User: The target is a putative ankyrin repeat protein from Malvaceae, and a minibinder is being redesigned against it.
Target sequence: MDESLRSAAQEGSVSDLYTLIQRNGNVLKRFNEVEFIVTTLHIAASKGCMRFAMEMISLKPSFARKLNQQGLSPVHLAVEKGHAETALRLLEIDSDLSHVNGKDGETPLHYISEVGNHDGLLDRFLGACPDSILDVTTRNHTALHRAVENERLDVLRVRIESPESGESEGRGRKHCTAHSCQQ
Starting design: MERLVERLESIEDYVDDFSRETGISKSRIRRRLREFLDAIFRYFGRKIKDPRLRRRFRDAYRRFRR
Structures and outcomes alike are computed by a prediction model, not measured, and real binding may differ. First substitution: R32E. Arg32, on the binder's second helix, lies against the target's Ala147 and Glu151 and forms salt bridges with Glu151 and Asp154. I need a binder at least as good as the running best, here the starting design. Does the R32E variant clear that bar?

Advisor: No, it is predicted to fall far short. The model finds no reliable placement for Glu32, so no new contacts can be read. The likely reason is charge: a glutamate here would face two target acids, swapping attraction for repulsion. Arg32 stays.

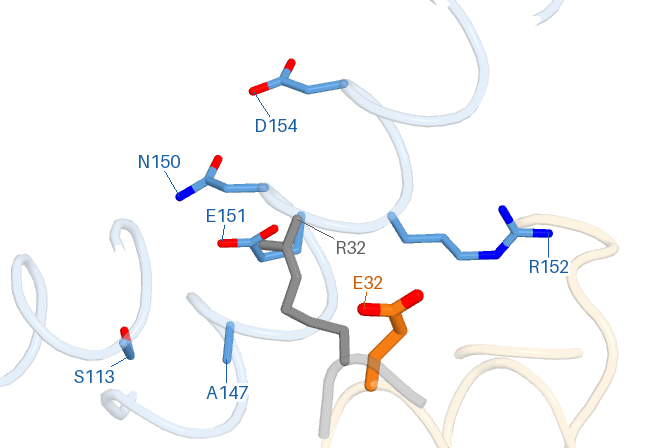
Close-up of R32E, with the old side chain in gray, the new one in orange and target residues, including Ala147, Glu151 and Asp154, in blue. The close-ups each come from a single predicted structure, whose polar contacts are dashed; the discussion ignores those that don't recur across predictions.

User: Next is R28H + L37D, both on helix 2. Arg28 packs against the target's Glu151 and forms a salt bridge with it; Leu37 rests on the target's Leu144. Can you tell me whether binding to the target gets worse or better with this variant?

Advisor: Worse, most likely. Neither new side chain is placed with confidence. Histidine is a weaker partner for an acid than arginine, and aspartate is a poor match for a leucine, so either change could contribute. The pair can't be separated, and both are dropped.

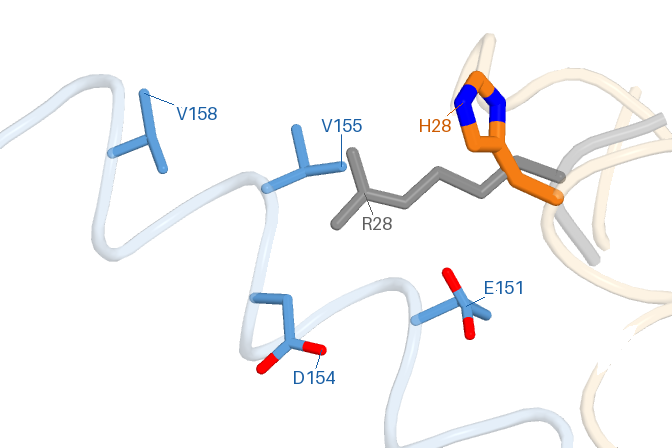
Close-up of R28H, with the target's Glu151, Asp154, Val155 and Val158.

User: Now R7P + R42Y. Arg7, on helix 1, touches Thr142 and His145 of the target. Arg42, on helix 2, forms a salt bridge with the target's Asp123. In terms of binding, is this variant an improvement or a regression over the running best?

Advisor: A regression, by the prediction. The modelled pose is too uncertain to show what replaces the old contacts. Proline tends to disrupt helices, and tyrosine can't supply arginine's positive charge beside Asp123. Either could be to blame, so the starting design remains the running best.

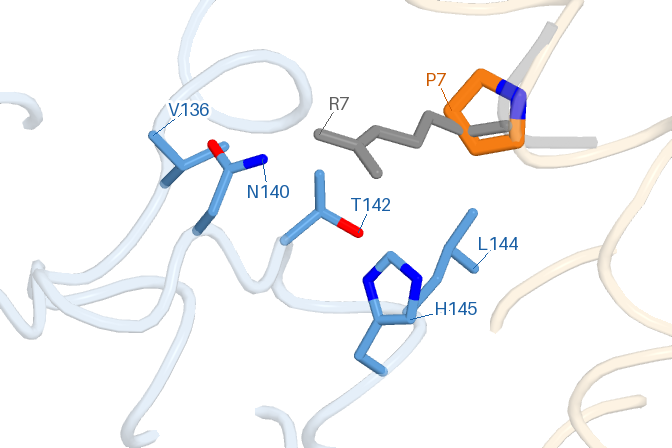
Close-up of R7P, with target residues including Thr142, Leu144 and His145.

User: F36A comes next. Phe36, on helix 2, reaches into a group of target residues: Leu109, Ser113, Leu122, Ile133, Ala143 and Leu144. Should F36A be considered a gain-of-binding variant?

Advisor: No, it is expected to lose binding, and by a large margin. No dependable set of contacts emerges for Ala36. Alanine probably leaves much of that mostly greasy site unfilled, because its side chain is so much smaller. Phe36 is kept.

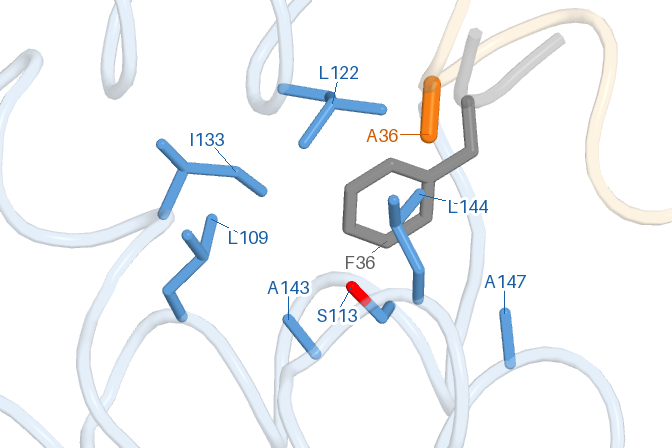
Close-up of F36A, with target residues including Leu122, Ile133 and Leu144.

User: What about a milder change there, combined with a second one: F36L + F44Y? Phe36 has the contacts just described, and Phe44, further along helix 2, packs against the target's Pro130 and Ile133. Does this variant lose affinity for the target?

Advisor: Yes, a large loss of affinity is predicted. The model is again unsure of the pose. Leucine is smaller than phenylalanine, while tyrosine brings a polar hydroxyl to a greasy spot; this design can't say which matters more. Both phenylalanines stay.

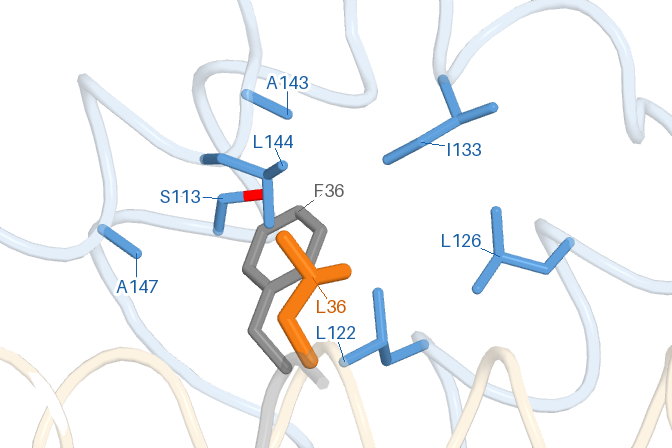
Close-up of F36L, with target residues including Leu122, Ile133, Ala143 and Leu144.

User: Back to Arg28, which packs against the target's Glu151 and pairs with its charge. Claim: the R28E variant is a better binder than the running best. Agree or disagree?

Advisor: Disagree; it is predicted to bind far worse. Glu28 gets no trustworthy contacts in the model. As at position 32, the substitution puts an acid where the target already has one, so repulsion is the probable cause. Arg28 is retained.

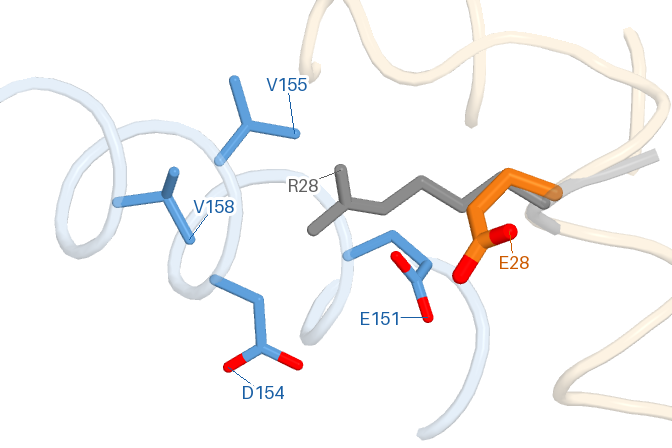
Close-up of R28E, laid onto the earlier design's pose, with the target's Glu151, Asp154, Val155 and Val158.

User: Now the very first residue, M1L. Met1 sits in a loop and has no lasting contact with the target. I need a binder at least as good as the running best. Does the M1L variant clear that bar?

Advisor: No, the prediction has it falling short, though not as badly as the acid substitutions. Leu1 isn't confidently placed either. Since Met1 had no steady contact to lose, the contacts don't explain this result. Met1 stays.

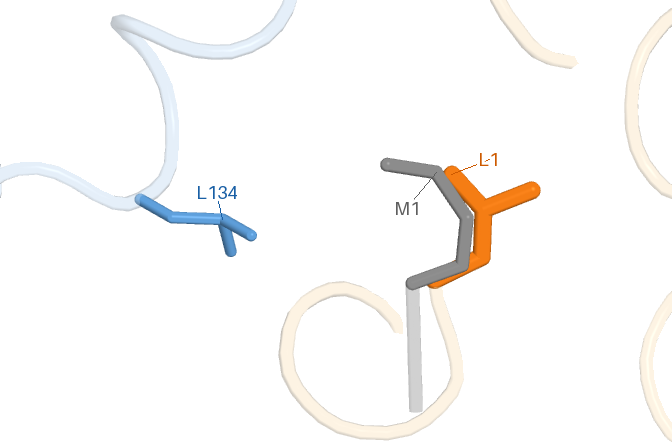
Close-up of M1L, with the target's Leu134.

User: R7L returns to helix 1, where Arg7 touches the target's Thr142 and His145. Does binding get worse or better?

Advisor: Better, most likely, and by a large margin. Leu7 keeps Thr142 and trades His145 for Leu144. Nearby, the binder's Arg3 now reaches Leu134, and Ile11 meets Leu144 and His145. Arg32 loses its contact with Ala147, and Tyr43 its contact with Leu126. A greasy side chain probably suits Leu144 better than a charged one. R7L is carried forward, and this design becomes the running best.

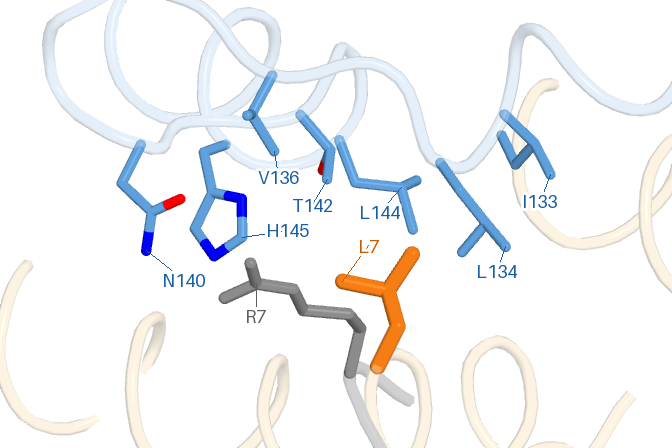
Close-up of R7L, with target residues including Thr142, Leu144 and His145.

User: With Leu7 in place, consider I40E. Ile40, on helix 2, packs against the target's Ile133 and Leu144. Is this variant an improvement or a regression over the running best?

Advisor: A regression, and a large one by the prediction. The model offers no confident position for Glu40. A charged side chain is a poor replacement for isoleucine between two greasy target residues, which likely accounts for the loss. Ile40 stays.

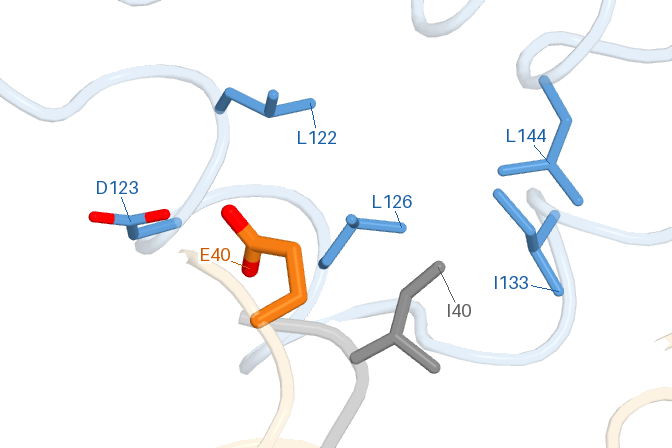
Close-up of I40E, with target residues including Leu122, Ile133 and Leu144.

User: Next, R32M + R42K. In the running best, Arg32 packs against the target's Asn150 and Glu151 and forms salt bridges with Glu151 and Asp154, while Arg42 pairs with Asp123. Should this be considered a gain-of-binding variant?

Advisor: No, it is predicted to lose binding heavily. Met32 still touches Glu151 but has no charge to pair with the acids, and Lys42 makes no steady contact. The binder's Tyr43 gains packing on Asp123 and Leu126 and a hydrogen bond to Asp123's backbone, but loses Pro130. The missing salt bridges are the likely cause, though the two substitutions can't be told apart. Neither is kept.

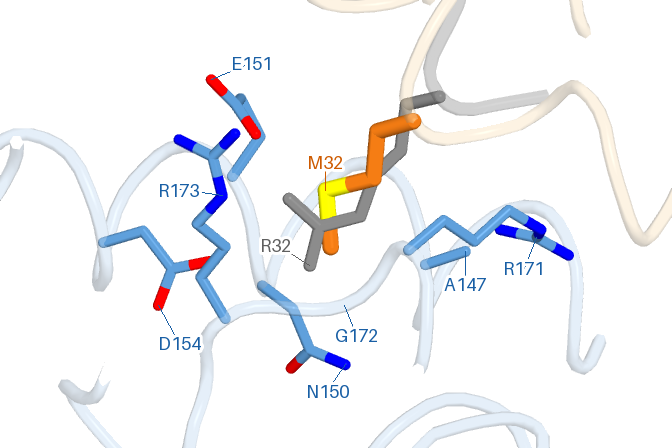
Close-up of R32M, with target residues including Asn150, Glu151 and Asp154.

User: Then L7W + F18H, both on helix 1. Leu7 touches the target's Thr142 and Leu144; Phe18 packs against Val148, Glu149 and Arg152. Does this variant lose affinity for the target?

Advisor: Yes, much affinity is lost in the prediction, and no clear pose shows where the new side chains go. Tryptophan may be too bulky for leucine's place, and histidine is smaller and more polar than phenylalanine. The blame can't be divided, and the running best is unchanged.

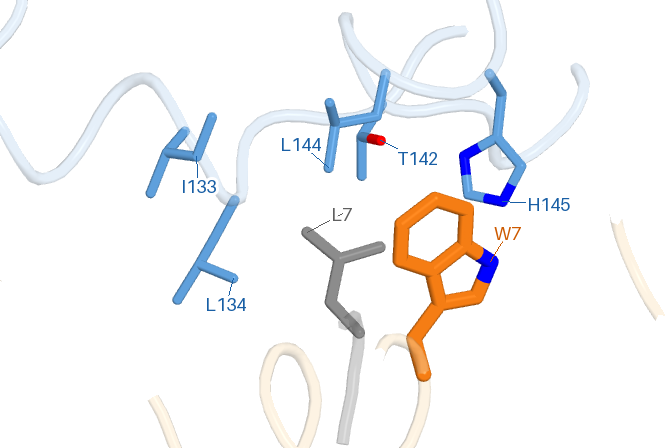
Close-up of L7W, laid onto the earlier design's pose, with target residues including Thr142 and Leu144.

User: Y43Q + K47R is next, toward the end of helix 2. Tyr43 packs against the target's Gly127 and Pro130, and Lys47 has no steady contact. Claim: this variant is a better binder than the running best. Agree or disagree?

Advisor: Agree; it is predicted to bind better. Gln43 hydrogen-bonds to Asp123, both to its backbone and to its side chain, and packs against Asp123, Leu126 and Gly127. Arg47 hydrogen-bonds to Gly127's backbone and packs on Pro130. Elsewhere, Ile11 loses His145, and Glu35 loses a hydrogen bond to Asn117's backbone. The new polar contacts plausibly help, but the credit belongs to the pair. Both substitutions join R7L in the new running best.

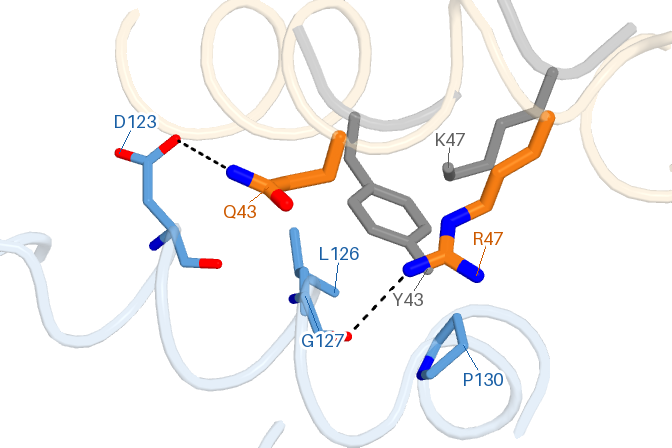
Close-up of Y43Q + K47R, with the target's Asp123, Leu126, Gly127 and Pro130.

User: Now F36L by itself. In this design Phe36 packs against the target's Ser113, Leu122, Ile133, Ala143 and Leu144. Does the F36L variant clear the bar of being at least as good as the running best?

Advisor: Yes, it is predicted to match it, with about equal binding. Leu36 keeps Leu122, Ala143 and Leu144 but gives up Ser113 and Ile133, and Glu35 loses its packing on Asn117. Leucine is probably still large and greasy enough for the site. With no gain, the running best keeps Phe36.

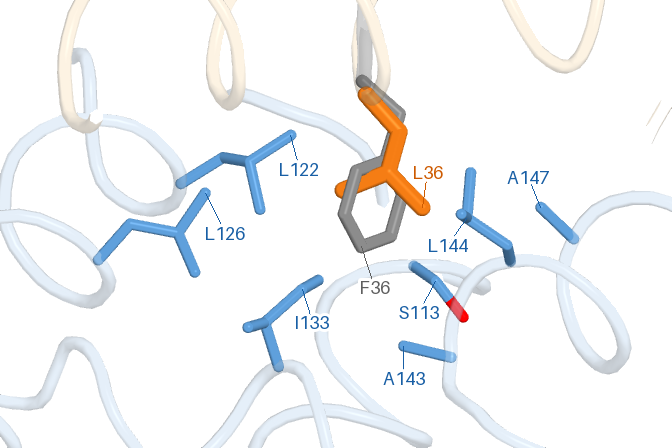
Close-up of F36L, with target residues including Leu122, Ala143 and Leu144.

User: Try Y14F + F36L. Tyr14, on helix 1, packs against the target's His145 and Val148 and hydrogen-bonds to Glu149; Phe36 is as before. Does binding get worse or better?

Advisor: Worse, most likely. Phe14 keeps His145 and Val148 and adds Leu144, but without a hydroxyl it loses the hydrogen bond to Glu149. Leu36 makes the same contacts as it did alone. Arg32 gains hydrogen bonds to the backbones of Glu114 and Ala147, while Leu7 loses Thr142, Phe18 loses Glu149, and Glu21 loses a salt bridge with Arg152. Because F36L alone is about neutral, Y14F is the likelier culprit. Tyr14 stays.

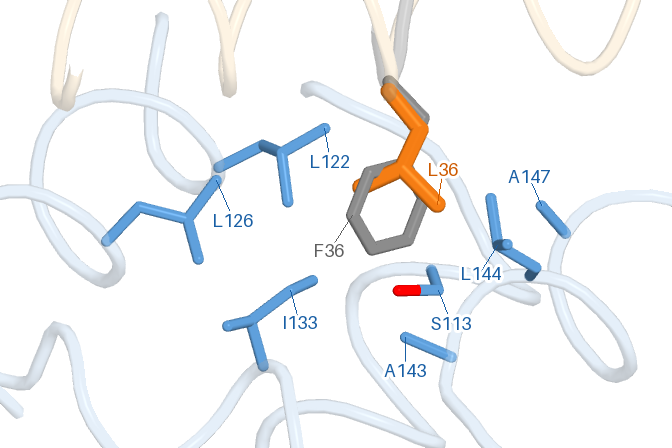
Close-up of F36L, with the old binder laid onto the new pose and target residues including Leu122, Ala143 and Leu144.

User: And R32Y + F36L? Arg32 packs against the target's Asn150 and Glu151 and forms salt bridges with Glu151 and Asp154, and Phe36 fills its usual site. Is this an improvement or a regression over the running best?

Advisor: A regression, predicted to be large. Tyr32 touches only Glu151, and both of Arg32's salt bridges are gone. Arg28 also loses its packing and salt bridge with Glu151, though Thr22 gains Arg152. Leu36 again holds Leu122, Ala143 and Leu144. With F36L about neutral alone, the lost positive charge at position 32 is the probable reason. Arg32 stays.

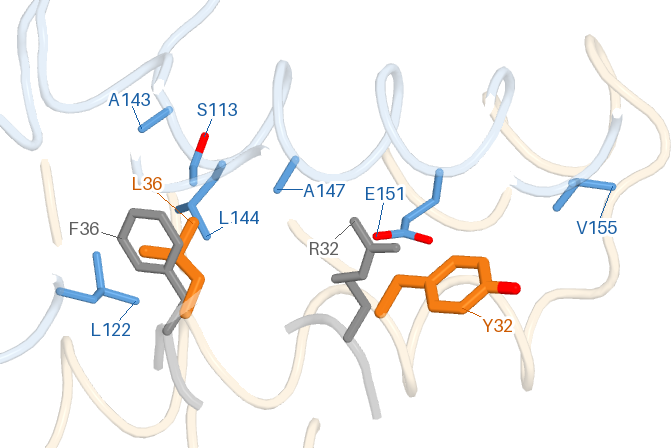
Close-up of F36L + R32Y, with target residues including Leu122, Leu144 and Glu151.

User: Next, L7Y. Leu7 packs against the target's Thr142 and Leu144. Should L7Y be considered a gain-of-binding variant?

Advisor: No, it is predicted to lose binding by a large margin. Yet Tyr7 keeps both contacts, adds His145 and hydrogen-bonds to Thr142, and Thr22 gains Arg152. Tyr14 does lose its hydrogen bond to Glu149, which may contribute, but the contacts don't fully explain so large a drop. Leu7 is kept.

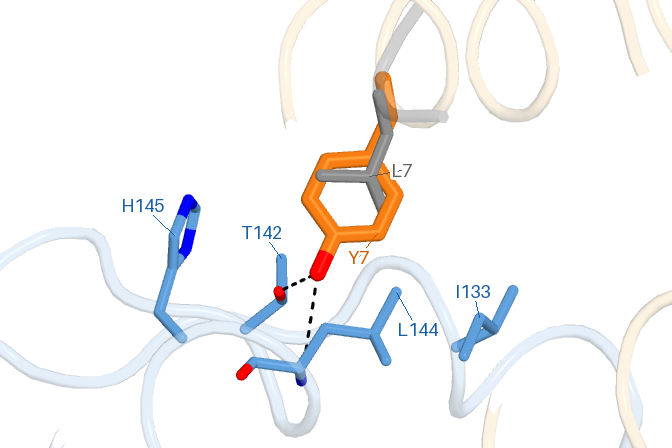
Close-up of L7Y, with the target's Ile133, Thr142, Leu144 and His145.

User: Which design is the overall best?

Advisor: The one carrying R7L + Y43Q + K47R, predicted to bind far better than the starting design.
Final design: MERLVELLESIEDYVDDFSRETGISKSRIRRRLREFLDAIFRQFGRRIKDPRLRRRFRDAYRRFRR

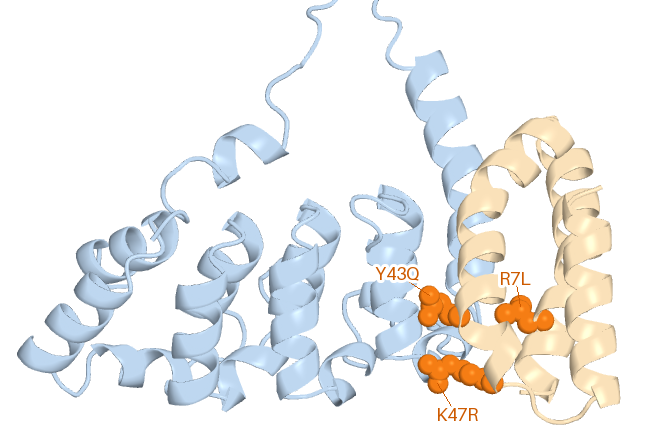
The whole final complex, with the target in pale blue, the binder in pale orange and the substituted side chains as orange spheres.

User: So what does this target want from a binder?

Advisor: The predictions favor positive charge facing the target's Glu151 and Asp154. Arginine fits at positions 28 and 32; glutamate at either is predicted to be very costly, and uncharged replacements at 32 also do badly, though always alongside another substitution.

The middle of helix 2 needs greasy side chains. Position 36 wants bulk: alanine fails, while leucine roughly equals phenylalanine in the later design. Position 40 should stay greasy, since glutamate there is strongly disfavored.

On helix 1, leucine is the best residue tried at position 7, beside Thr142 and Leu144. Arginine and tyrosine are both predicted to be much weaker there, so extra contacts alone are no guarantee. Tyrosine at 14 looks worth keeping for its hydrogen bond to Glu149.

Near Asp123 and Gly127, glutamine at 43 with arginine at 47 is favored as a pair; their separate shares are unknown. Arginine at 42, facing Asp123, is best left alone, though its replacements were only tried in combinations. Above all, avoid placing acids against the target's acidic patch or its greasy surface.